# A nanobody against a Vibrio non-canonical purine NTP pyrophosphatase

The target, non-canonical purine NTP pyrophosphatase from Vibrio: MKIVTSNQKKLGEFRRLLQDNSITAALGLDLKEVASDDPITVIKYKCLAAGEGCVVEDTVLEIDGECVTDIRYKLSELQDRSTPSRLSWITTLGLITNGTLSVYQGVILGDFKPCPILPNDAFGFDPYFKPDGSDSTLYELELLGDKDLYSARHKAITALKNGSRLLALPISEIPPWTGAWQNEE

The starting nanobody, numbered sequentially along its chain: QVQLVESGGGSVQPGGSLRLSCVVSGYIFGIYYVGWFRQVPGKGLEWVSGIYLIGGVTYYADSVKGRFTISQDNAKNTVYLQMNSLKPEDTAMYYCAAYDLDSKGEDLTAYWGKGTQVTVSS

This is the structural model for those sequences.
């Protein structure tokens, strides 16, 4: 199995959660992303570009129900709100096997938590994300060893491991993309 | 390949002022937060102030509120720390740190400068 990622923390999570250290990164693939706020649309065309036998991943953050294209432009505003914004991490995985695209997904809900002091060992947005059912952020949960209980990627990889597909369709039914591409903006 | 260079440290008397500069260079696309930290020998690193570069939201440790001001000059890729009404307890090595977050919020990296010394003594 090959995973299309340049992120070493993502590769490590795939290996650990799938219990397979032979998993390799598909390096040298610079996959363009279609400009869509629908994670299913993004993963379809990302998988077509990657080809057969490659797992592709797309993770999006929604804030107050809106897909965010660049979180950095929102962070200052989010820090100052009197009521925490509602967050959703959505991890979508795609894999083509024998001409069939299989899609897997994990979703975690939570609240934004202001972070005046950024730790240098955090995974992405984790210091700002307090998941439902916990008093701790994803960063704090990682330090406690409990993050897997509240991880969208963990849920998506578990679905992949168990064969629990969100959807499956023949690649022949996916029309050519005629819209804009996000990486070119 | 992000590089940070602090400058503006030195010796001043109590009540004096200094302005620290943190110049951020290299592949700086994605740098969204800069923090100032300080360290007294034999003690841990203490956060002093931070700024979110997009939107300009600033934060201060209680020990420096009202005396220190963090600001930015985007044209020069520089963050400043104006330190007024300096006290002997402000004596420390001052470091800036720049944080790079990708647009999707998935990858966070911190880059550190080598520090600049501030000494407040009569």
């Amino acid at each position: 199995m090959k995973i299309v990622t340049s992120n070493q923390k993502k590769l490590g999570e795939f290996r650990r959660l799938l219990q397979d250290n032979s998993i390799t990164a598909a390096l040298g693939l610079d996959l363009k992303e279609v400009a869509s706020d629908d994670p299913i649309t993004v993963i379809k065309y990302k998988c077509l570009a990657a080809g057969e036998g490659c797992v592709v991943e797309d993770t999006v953050l929604e804030i107050d129900g809106e897909c965010v294209t660049d979180i950095r432009y929102k962070l200052s505003e989010l820090q100052d709100r009197s009521t925490p914004s509602r967050l959703s991490w959505i991890t979508t995985l795609g894999l083509i096997t024998n001409g069939t695209l299989s899609v897997y997904q994990g979703v975690i809900l939570g609240d934004f938590k202001p972070c005046p002091i950024l730790p240098n060992d955090a995974f992405g947005f984790d210091p700002y994300f307090k998941p439902d059912g916990s008093d701790s952020t994803l960063y704090e949960l990682e330090l406690l060893g409990d993050k897997d209980l509240y991880s969208a990627r963990h849920k998506a990889i578990t679905a992949l491991k168990n064969g629990s597909r969100l959807l499956a369709l023949p690649i022949s039914e996916i029309p050519p993309w005629t819209g804009a591409w996000q990486n070119e903006e | 390949q992000v590089q940070l260079v602090e400058s503006g440290g030195g010796s001043v008397q109590p009540g004096g002022s200094l302005r620290l500069s943190c110049v951020v260079s290299g592949y700086i696309f994605g740098i969204y937060y800069v923090g100032w930290f300080r360290q007294v020998p034999g003690k841990g690193l203490e956060w002093v102030s931070g700024i979110y570069l997009i939107g300009g939201v600033t934060y201060y440790a209680d020990s420096v509120k009202g005396r220190f001001t963090i600001s930015q000059d985007n044209a020069k890729n520089t963050v400043y720390l104006q330190m007024n009404s300096l006290k002997p307890e402000d004596t420390a090595m001052y470091y800036c740190a720049a944080y790079d977050l990708d647009s999707k919020g998935e990858d966070l990296t911190a880059y550190w400068g080598k520090g600049t010394q501030v000494t407040v003594s009569s």

All structures and binding outcomes here are computed predictions, and none has been checked by experiment.

## Y52Q

The starting nanobody served as the reference for a candidate with glutamine at position 52 of CDR2. The original tyrosine lay against target L75, Q79 and Y128, and hydrogen bonded to Q79, Y128 and the C115 backbone.

Predicted affinity fell sharply, and the mutation was discarded. The candidate could not be placed on the target with confidence. Glutamine can form hydrogen bonds, but it probably could not replace a rigid ring that both filled space and positioned a hydroxyl.

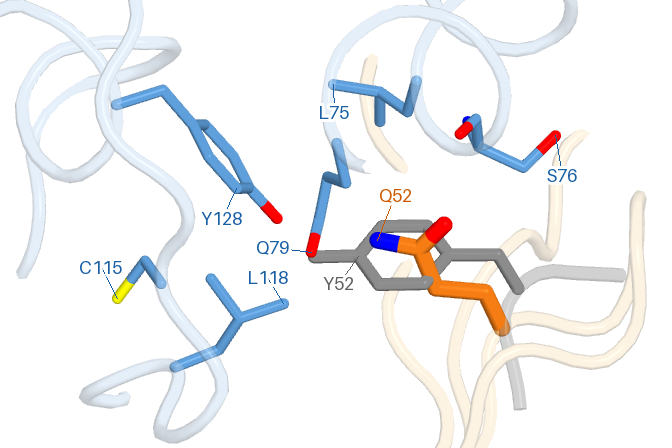
Y52Q near target L75, Q79, C115 and Y128, with the old side chain gray, the new one orange and target residues blue. Dashes in these pictures mark polar contacts in a single prediction; the text counts only contacts that most of the models share.

## Y33R+G55Y+Y59L

In CDR1, Y33 had hydrogen bonded to the backbone of target P116 and rested on L118. In CDR2, G55 had grazed target S76, while Y59 lay against Q79 and P116.

Together the mutations brought a large predicted loss, and the reference stood. No reliable binding mode emerged. A new charge beside a hydrophobic loop, added bulk at a glycine and the loss of aromatic surface were all plausible causes, but their effects could not be separated.

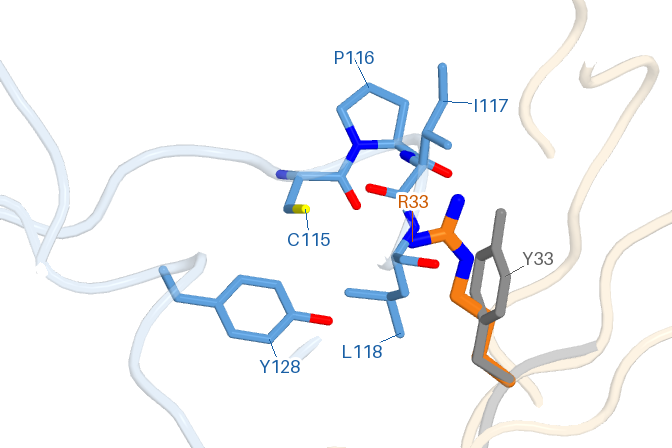
Y33R near target P116, I117 and L118, with the variant laid onto the earlier design's pose.

## Y32F

This mutation removed the hydroxyl from a CDR1 tyrosine that had hydrogen bonded to target Y128 and packed against R72, L75 and L118.

The result was a predicted gain, making this candidate the reference. Phenylalanine kept the packing and gave up the hydrogen bond. A partly buried hydroxyl must repay the cost of leaving water, and this one may not have done so in such hydrophobic surroundings.

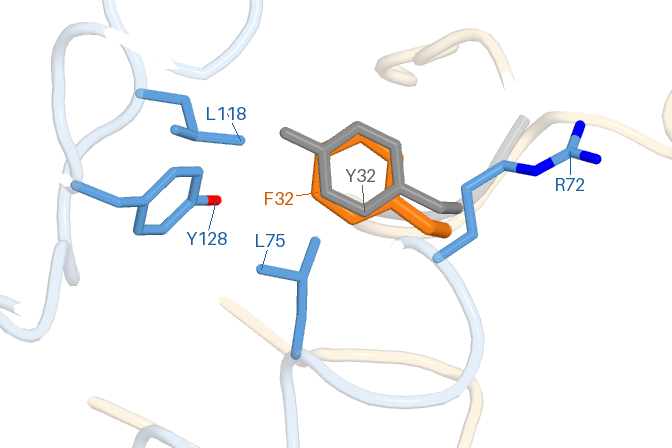
Y32F among target R72, L75, L118 and Y128.

## Y99F+L101M+D107S

These mutations all lay in CDR3. Y99 had rested on target L118 and hydrogen bonded to its backbone. L101 had packed against target I71 and G124, with a backbone hydrogen bond to R72, while D107 only brushed N7 and G124.

Predicted affinity increased, and all three were carried into the new reference. F99 lost the hydrogen bond but touched target N120 as well as L118. M101 kept the bond to R72 and lay against I71 and F125, and S107 remained peripheral. Better hydrophobic fit or the removal of a charge may have helped, though no single mutation could be credited.

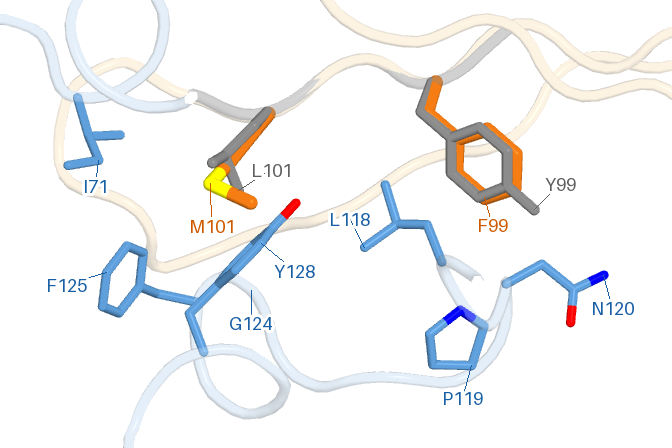
L101M and Y99F near target I71, L118, N120, G124 and F125.

## V57N

V57 in CDR2 had rested against S76 in a target helix. The candidate carried a polar asparagine in its place.

Predicted affinity decreased, so valine stayed. N57 formed a hydrogen bond to target D80 but no longer packed on S76. An exposed hydrogen bond competes with water, and this one was probably worth less than the close fit of a branched side chain.

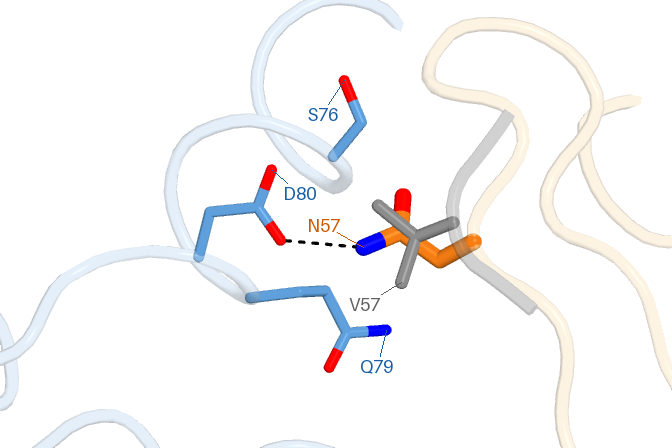
V57N beside target S76, Q79 and D80.

## G105D

Aspartate was introduced at a CDR3 glycine that had formed a backbone-to-backbone hydrogen bond with target F125.

This produced a predicted loss and was not retained. D105 engaged target S6, N7 and K10 instead of F125. Binder G30 and E106 gained backbone bonds to target R72 and G124, respectively, but M101 lost its hold on R72 and F125, and S103 its bond to I71. Glycine probably allowed a close approach or a backbone shape that aspartate could not, so the loop's contacts rearranged.

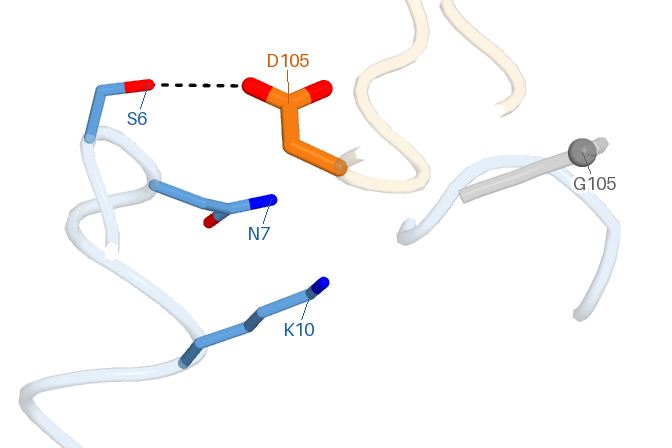
G105D near target S6, N7 and K10, with the old binder laid onto the new pose.

## L108V

L108, further along CDR3, had packed against target G124. Valine shortened the side chain by one carbon.

Predicted affinity fell, and leucine was kept. V108 still touched G124, while binder E106 lost contact with target T59. The contacts offered little explanation, although leucine's longer reach may have covered the target loop better.

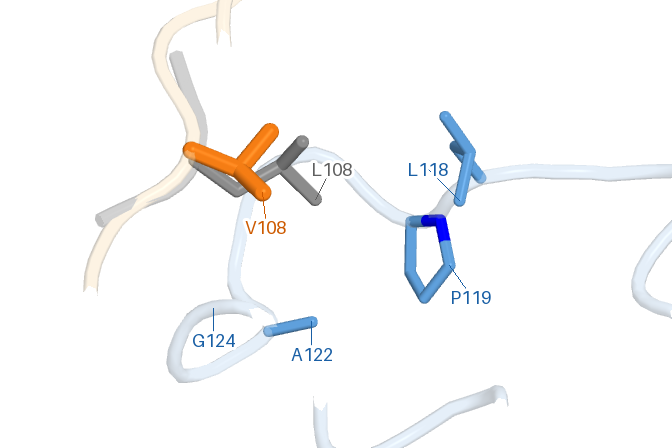
L108V beside target L118, P119, A122 and G124.

## Y33N

Here Y33 was changed alone, to asparagine. Its ring had lain on target L118, with a hydrogen bond to the P116 backbone.

Predicted affinity was essentially unchanged, and the reference kept its tyrosine. N33 still touched L118, but the hydrogen bond disappeared, as did the contact between binder F99 and target N120. Neither the ring nor its hydrogen bond appeared essential.

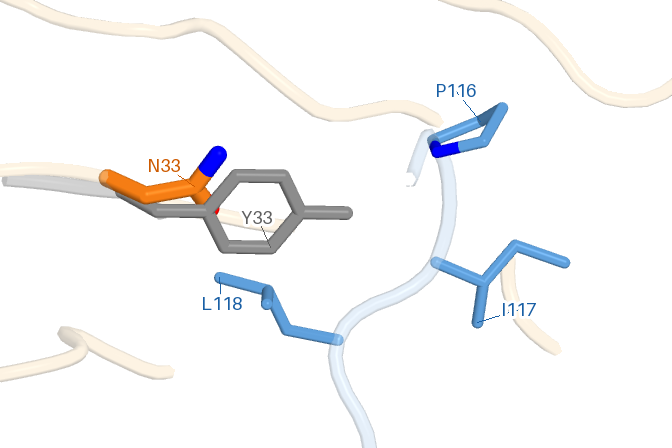
Y33N beside target P116, I117 and L118.

## F29M

Methionine replaced a CDR1 phenylalanine that had made only glancing contact with target R72 and Y73.

The mutation made no appreciable difference to predicted affinity and was set aside. M29 merely grazed R72, and binder Y52 lost its hydrogen bond to target Q79 without evident cost. Position 29 was probably too peripheral for this exchange to matter.

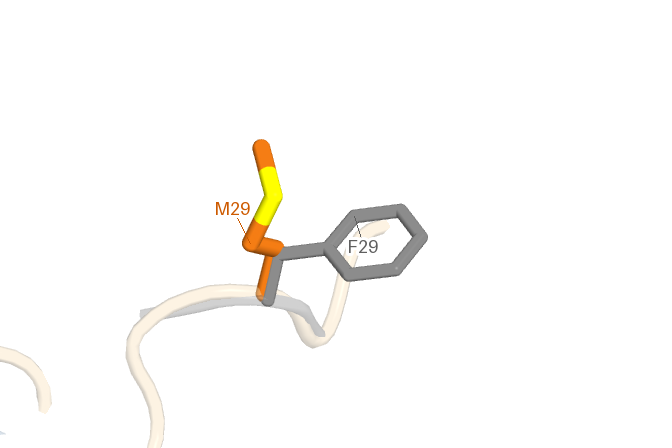
F29M, with no target residue close enough to be drawn.

## G30D

G30 in CDR1 had sat at the fringe of target R72. This candidate put a negative charge there.

Predicted affinity held level, leaving the reference as it was. D30 packed against R72 and formed a salt bridge with it. At the edge of an interface, the attraction of such a pair can be offset by lost hydration and side-chain freedom, which may have happened here.

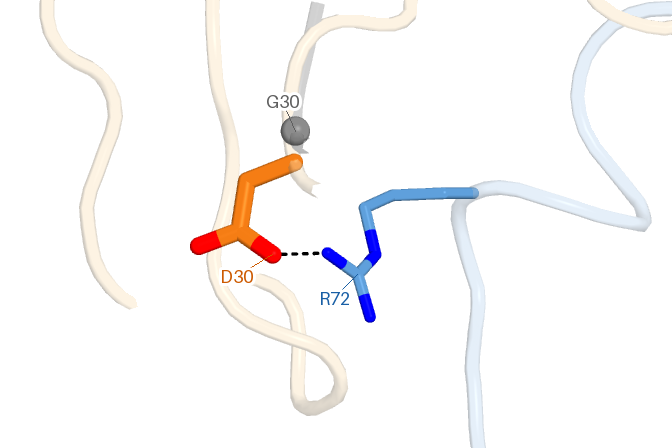
G30D beside target R72.

## S103G

The mutation removed the side chain of S103 in CDR3, a residue that had touched target D70 and paired with I71 through a backbone hydrogen bond.

There was neither a predicted gain nor a loss, and serine remained. G103 gave up the D70 contact but preserved the bond to I71, suggesting that this position worked mainly through its backbone.

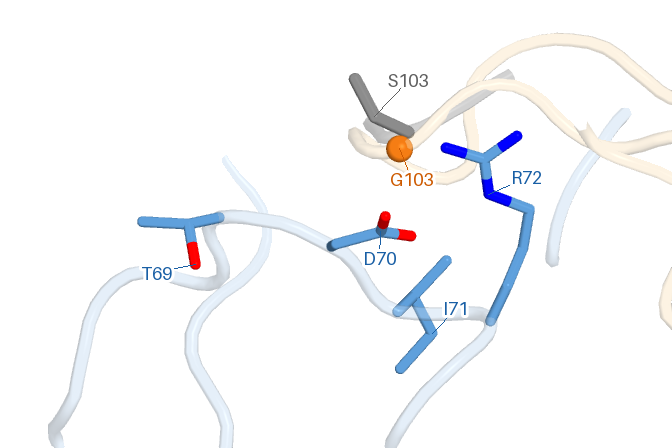
S103G alongside target T69, D70, I71 and R72.

## L108P

Proline was tried in place of the CDR3 leucine that rested on target G124.

Predicted affinity decreased, and the candidate was dropped. P108 touched target A122, F123 and G124, while binder F99 reached F123 and S107 bonded to N7. However, binder Y59 lost a hydrogen bond to target Q79, and M101 left F125. Broader contact did not mean better fit. Like valine, proline lacked leucine's reach, and it may also have constrained the loop.

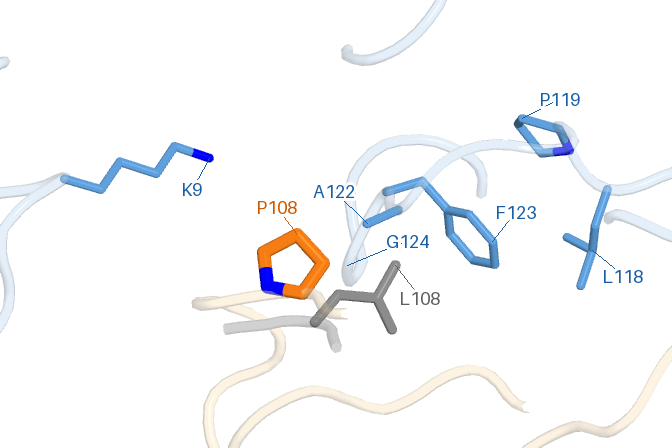
L108P near target A122, F123 and G124.

## F99D

F99 in CDR3 had packed against target L118 and N120. Aspartate exchanged its ring for a short, charged group.

A large predicted loss followed, so phenylalanine was retained. The complex could no longer be modelled with confidence. Both tyrosine and phenylalanine had been accommodated here, suggesting that target L118 needed a nonpolar face to cover it and made a poor neighbor for a carboxylate.

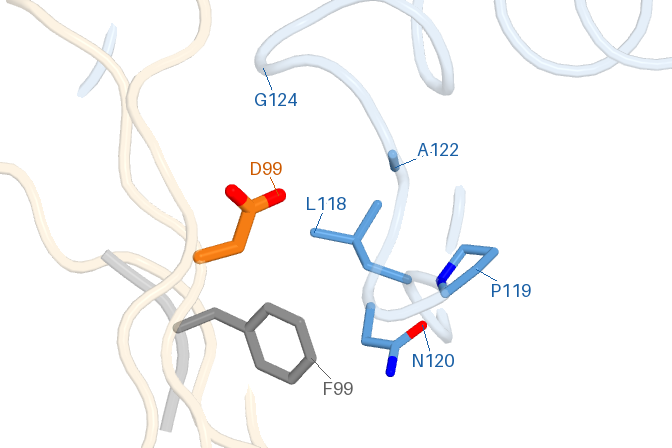
F99D near target L118, P119 and N120.

## F32V

In the reference, F32 of CDR1 lay against target L75 and L118. Valine kept the position hydrophobic but made it much smaller.

Predicted affinity rose, and this candidate became the reference. V32 packed on target R72 and L75, and neighboring binder Y33 settled against P116. The binder also lost contacts, from Y52 to target Q79, M101 to F125 and E106 to T59. The cause was not obvious from these shifts, but the progression from tyrosine through phenylalanine to valine suggested a site suited to a compact nonpolar group.

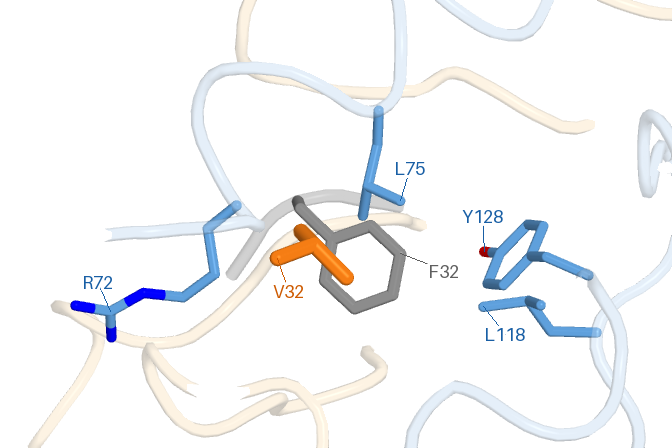
F32V among target R72, L75, L118 and Y128.

## Y52R

Arginine replaced the CDR2 tyrosine that packed against target L75, Q79 and Y128 and hydrogen bonded to Y128 and the C115 backbone.

Predicted affinity fell steeply, and Y52 stayed. R52 only skimmed target L75 and S76. The disruption spread, with binder W47 losing its contact with target P116, Y59 its bond to Q79 and M101 its bond to R72. As with glutamine, a flexible polar side chain seemed unable to stand in for an aromatic anchor.

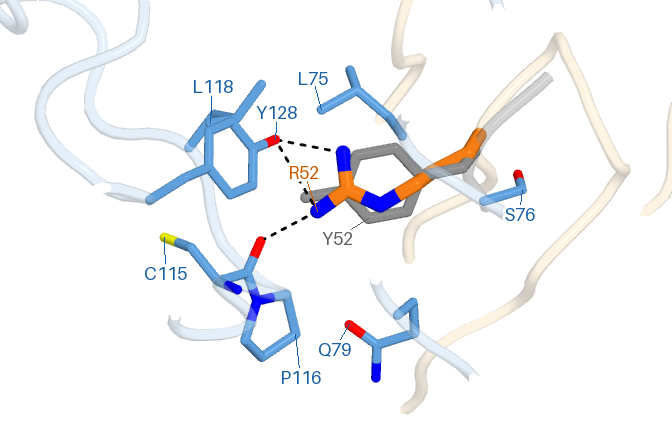
Y52R near target L75, S76, Q79, C115 and Y128.

## V57T

V57 of CDR2 now touched both S76 and Q79 on the target. Threonine preserved its branched shape while replacing a methyl group with a hydroxyl.

Predicted affinity stayed about the same, and the mutation was not adopted. T57 kept the packing, extended it to target D80, and hydrogen bonded to S76 and D80. Asparagine had also bonded to D80 but lost the packing, so shape appeared to matter more here than added hydrogen bonds.

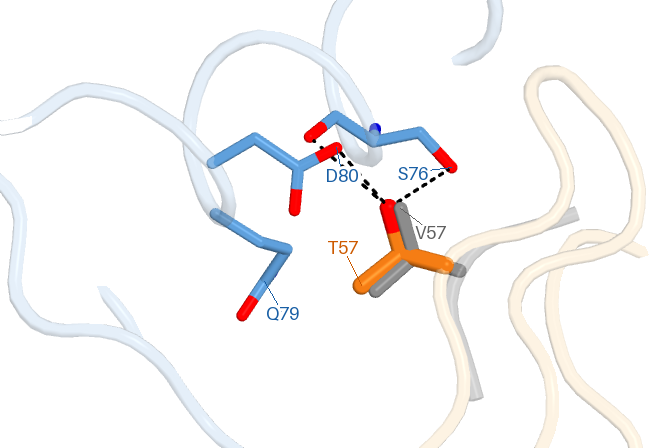
V57T beside target S76, Q79 and D80.

## M101N

M101 in CDR3 by now lay against target L75 and retained its backbone hydrogen bond to R72. Asparagine made the side chain shorter and polar.

The outcome was a predicted loss, and methionine was kept. N101 touched target G124 but lost both earlier interactions. Binder L108 left G124, while new contacts from Y52 to target S76, V57 to D80 and G105 to G124 did not compensate. A larger hydrophobic residue, whether leucine or methionine, probably helped seat this part of the loop.

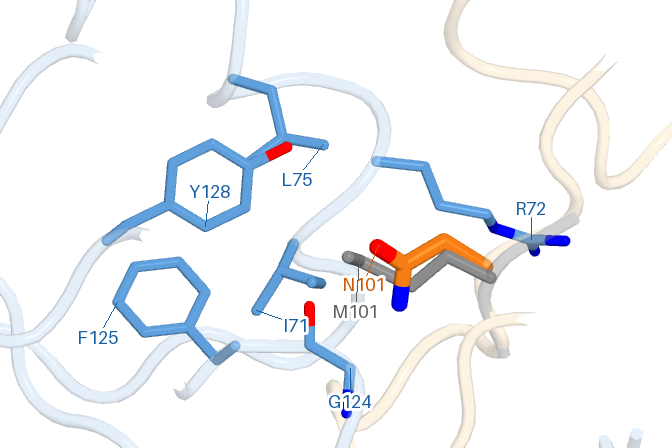
M101N among target I71, R72, L75, G124 and F125.

## The resulting design and what the target favors

The best design carried Y32V+Y99F+L101M+D107S. It had a confidently modelled interface and a large predicted gain over the starting nanobody.

Its sequence: QVQLVESGGGSVQPGGSLRLSCVVSGYIFGIVYVGWFRQVPGKGLEWVSGIYLIGGVTYYADSVKGRFTISQDNAKNTVYLQMNSLKPEDTAMYYCAAFDMDSKGESLTAYWGKGTQVTVSS

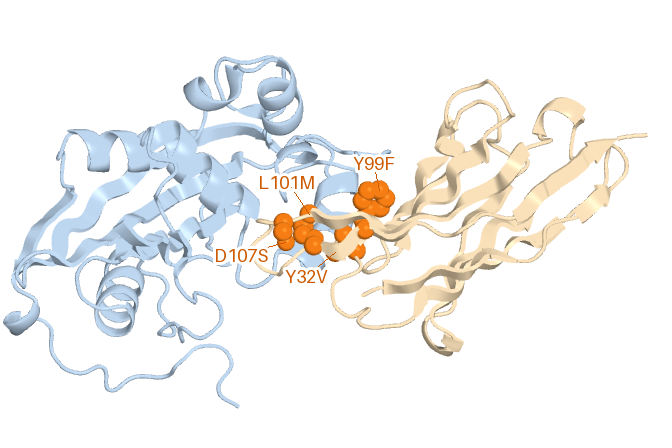
The whole final complex, with the target pale blue, the binder pale orange and side chains that differ from the start shown as orange spheres.

The predictions favored a binder anchored by Y52 against target L75, Q79 and Y128, and by an aromatic residue at 99 over target L118. Around these, they favored a compact hydrophobic side chain at binder position 32, a longer one at 101, leucine at 108 and a small branched residue at 57. Glycine was preferred at 105, where the backbone paired with target F125.

Binder W47, I54 and Y59 supplied further packing, while K104 formed salt bridges with target E33 and D58, and E106 with K10 and R153. None of these was mutated alone, so their contributions remained uncertain. Binder positions 29, 30, 33 and 103 tolerated the single mutations tried without a predicted benefit.

The predictions argued against polar or charged replacements at binder positions 52, 99 and 101, aspartate at 105 and shorter side chains at 108. Added hydrogen bonds and salt bridges did not by themselves raise predicted affinity. The favored designs kept well-fitted nonpolar packing and the backbone pairing of CDR3.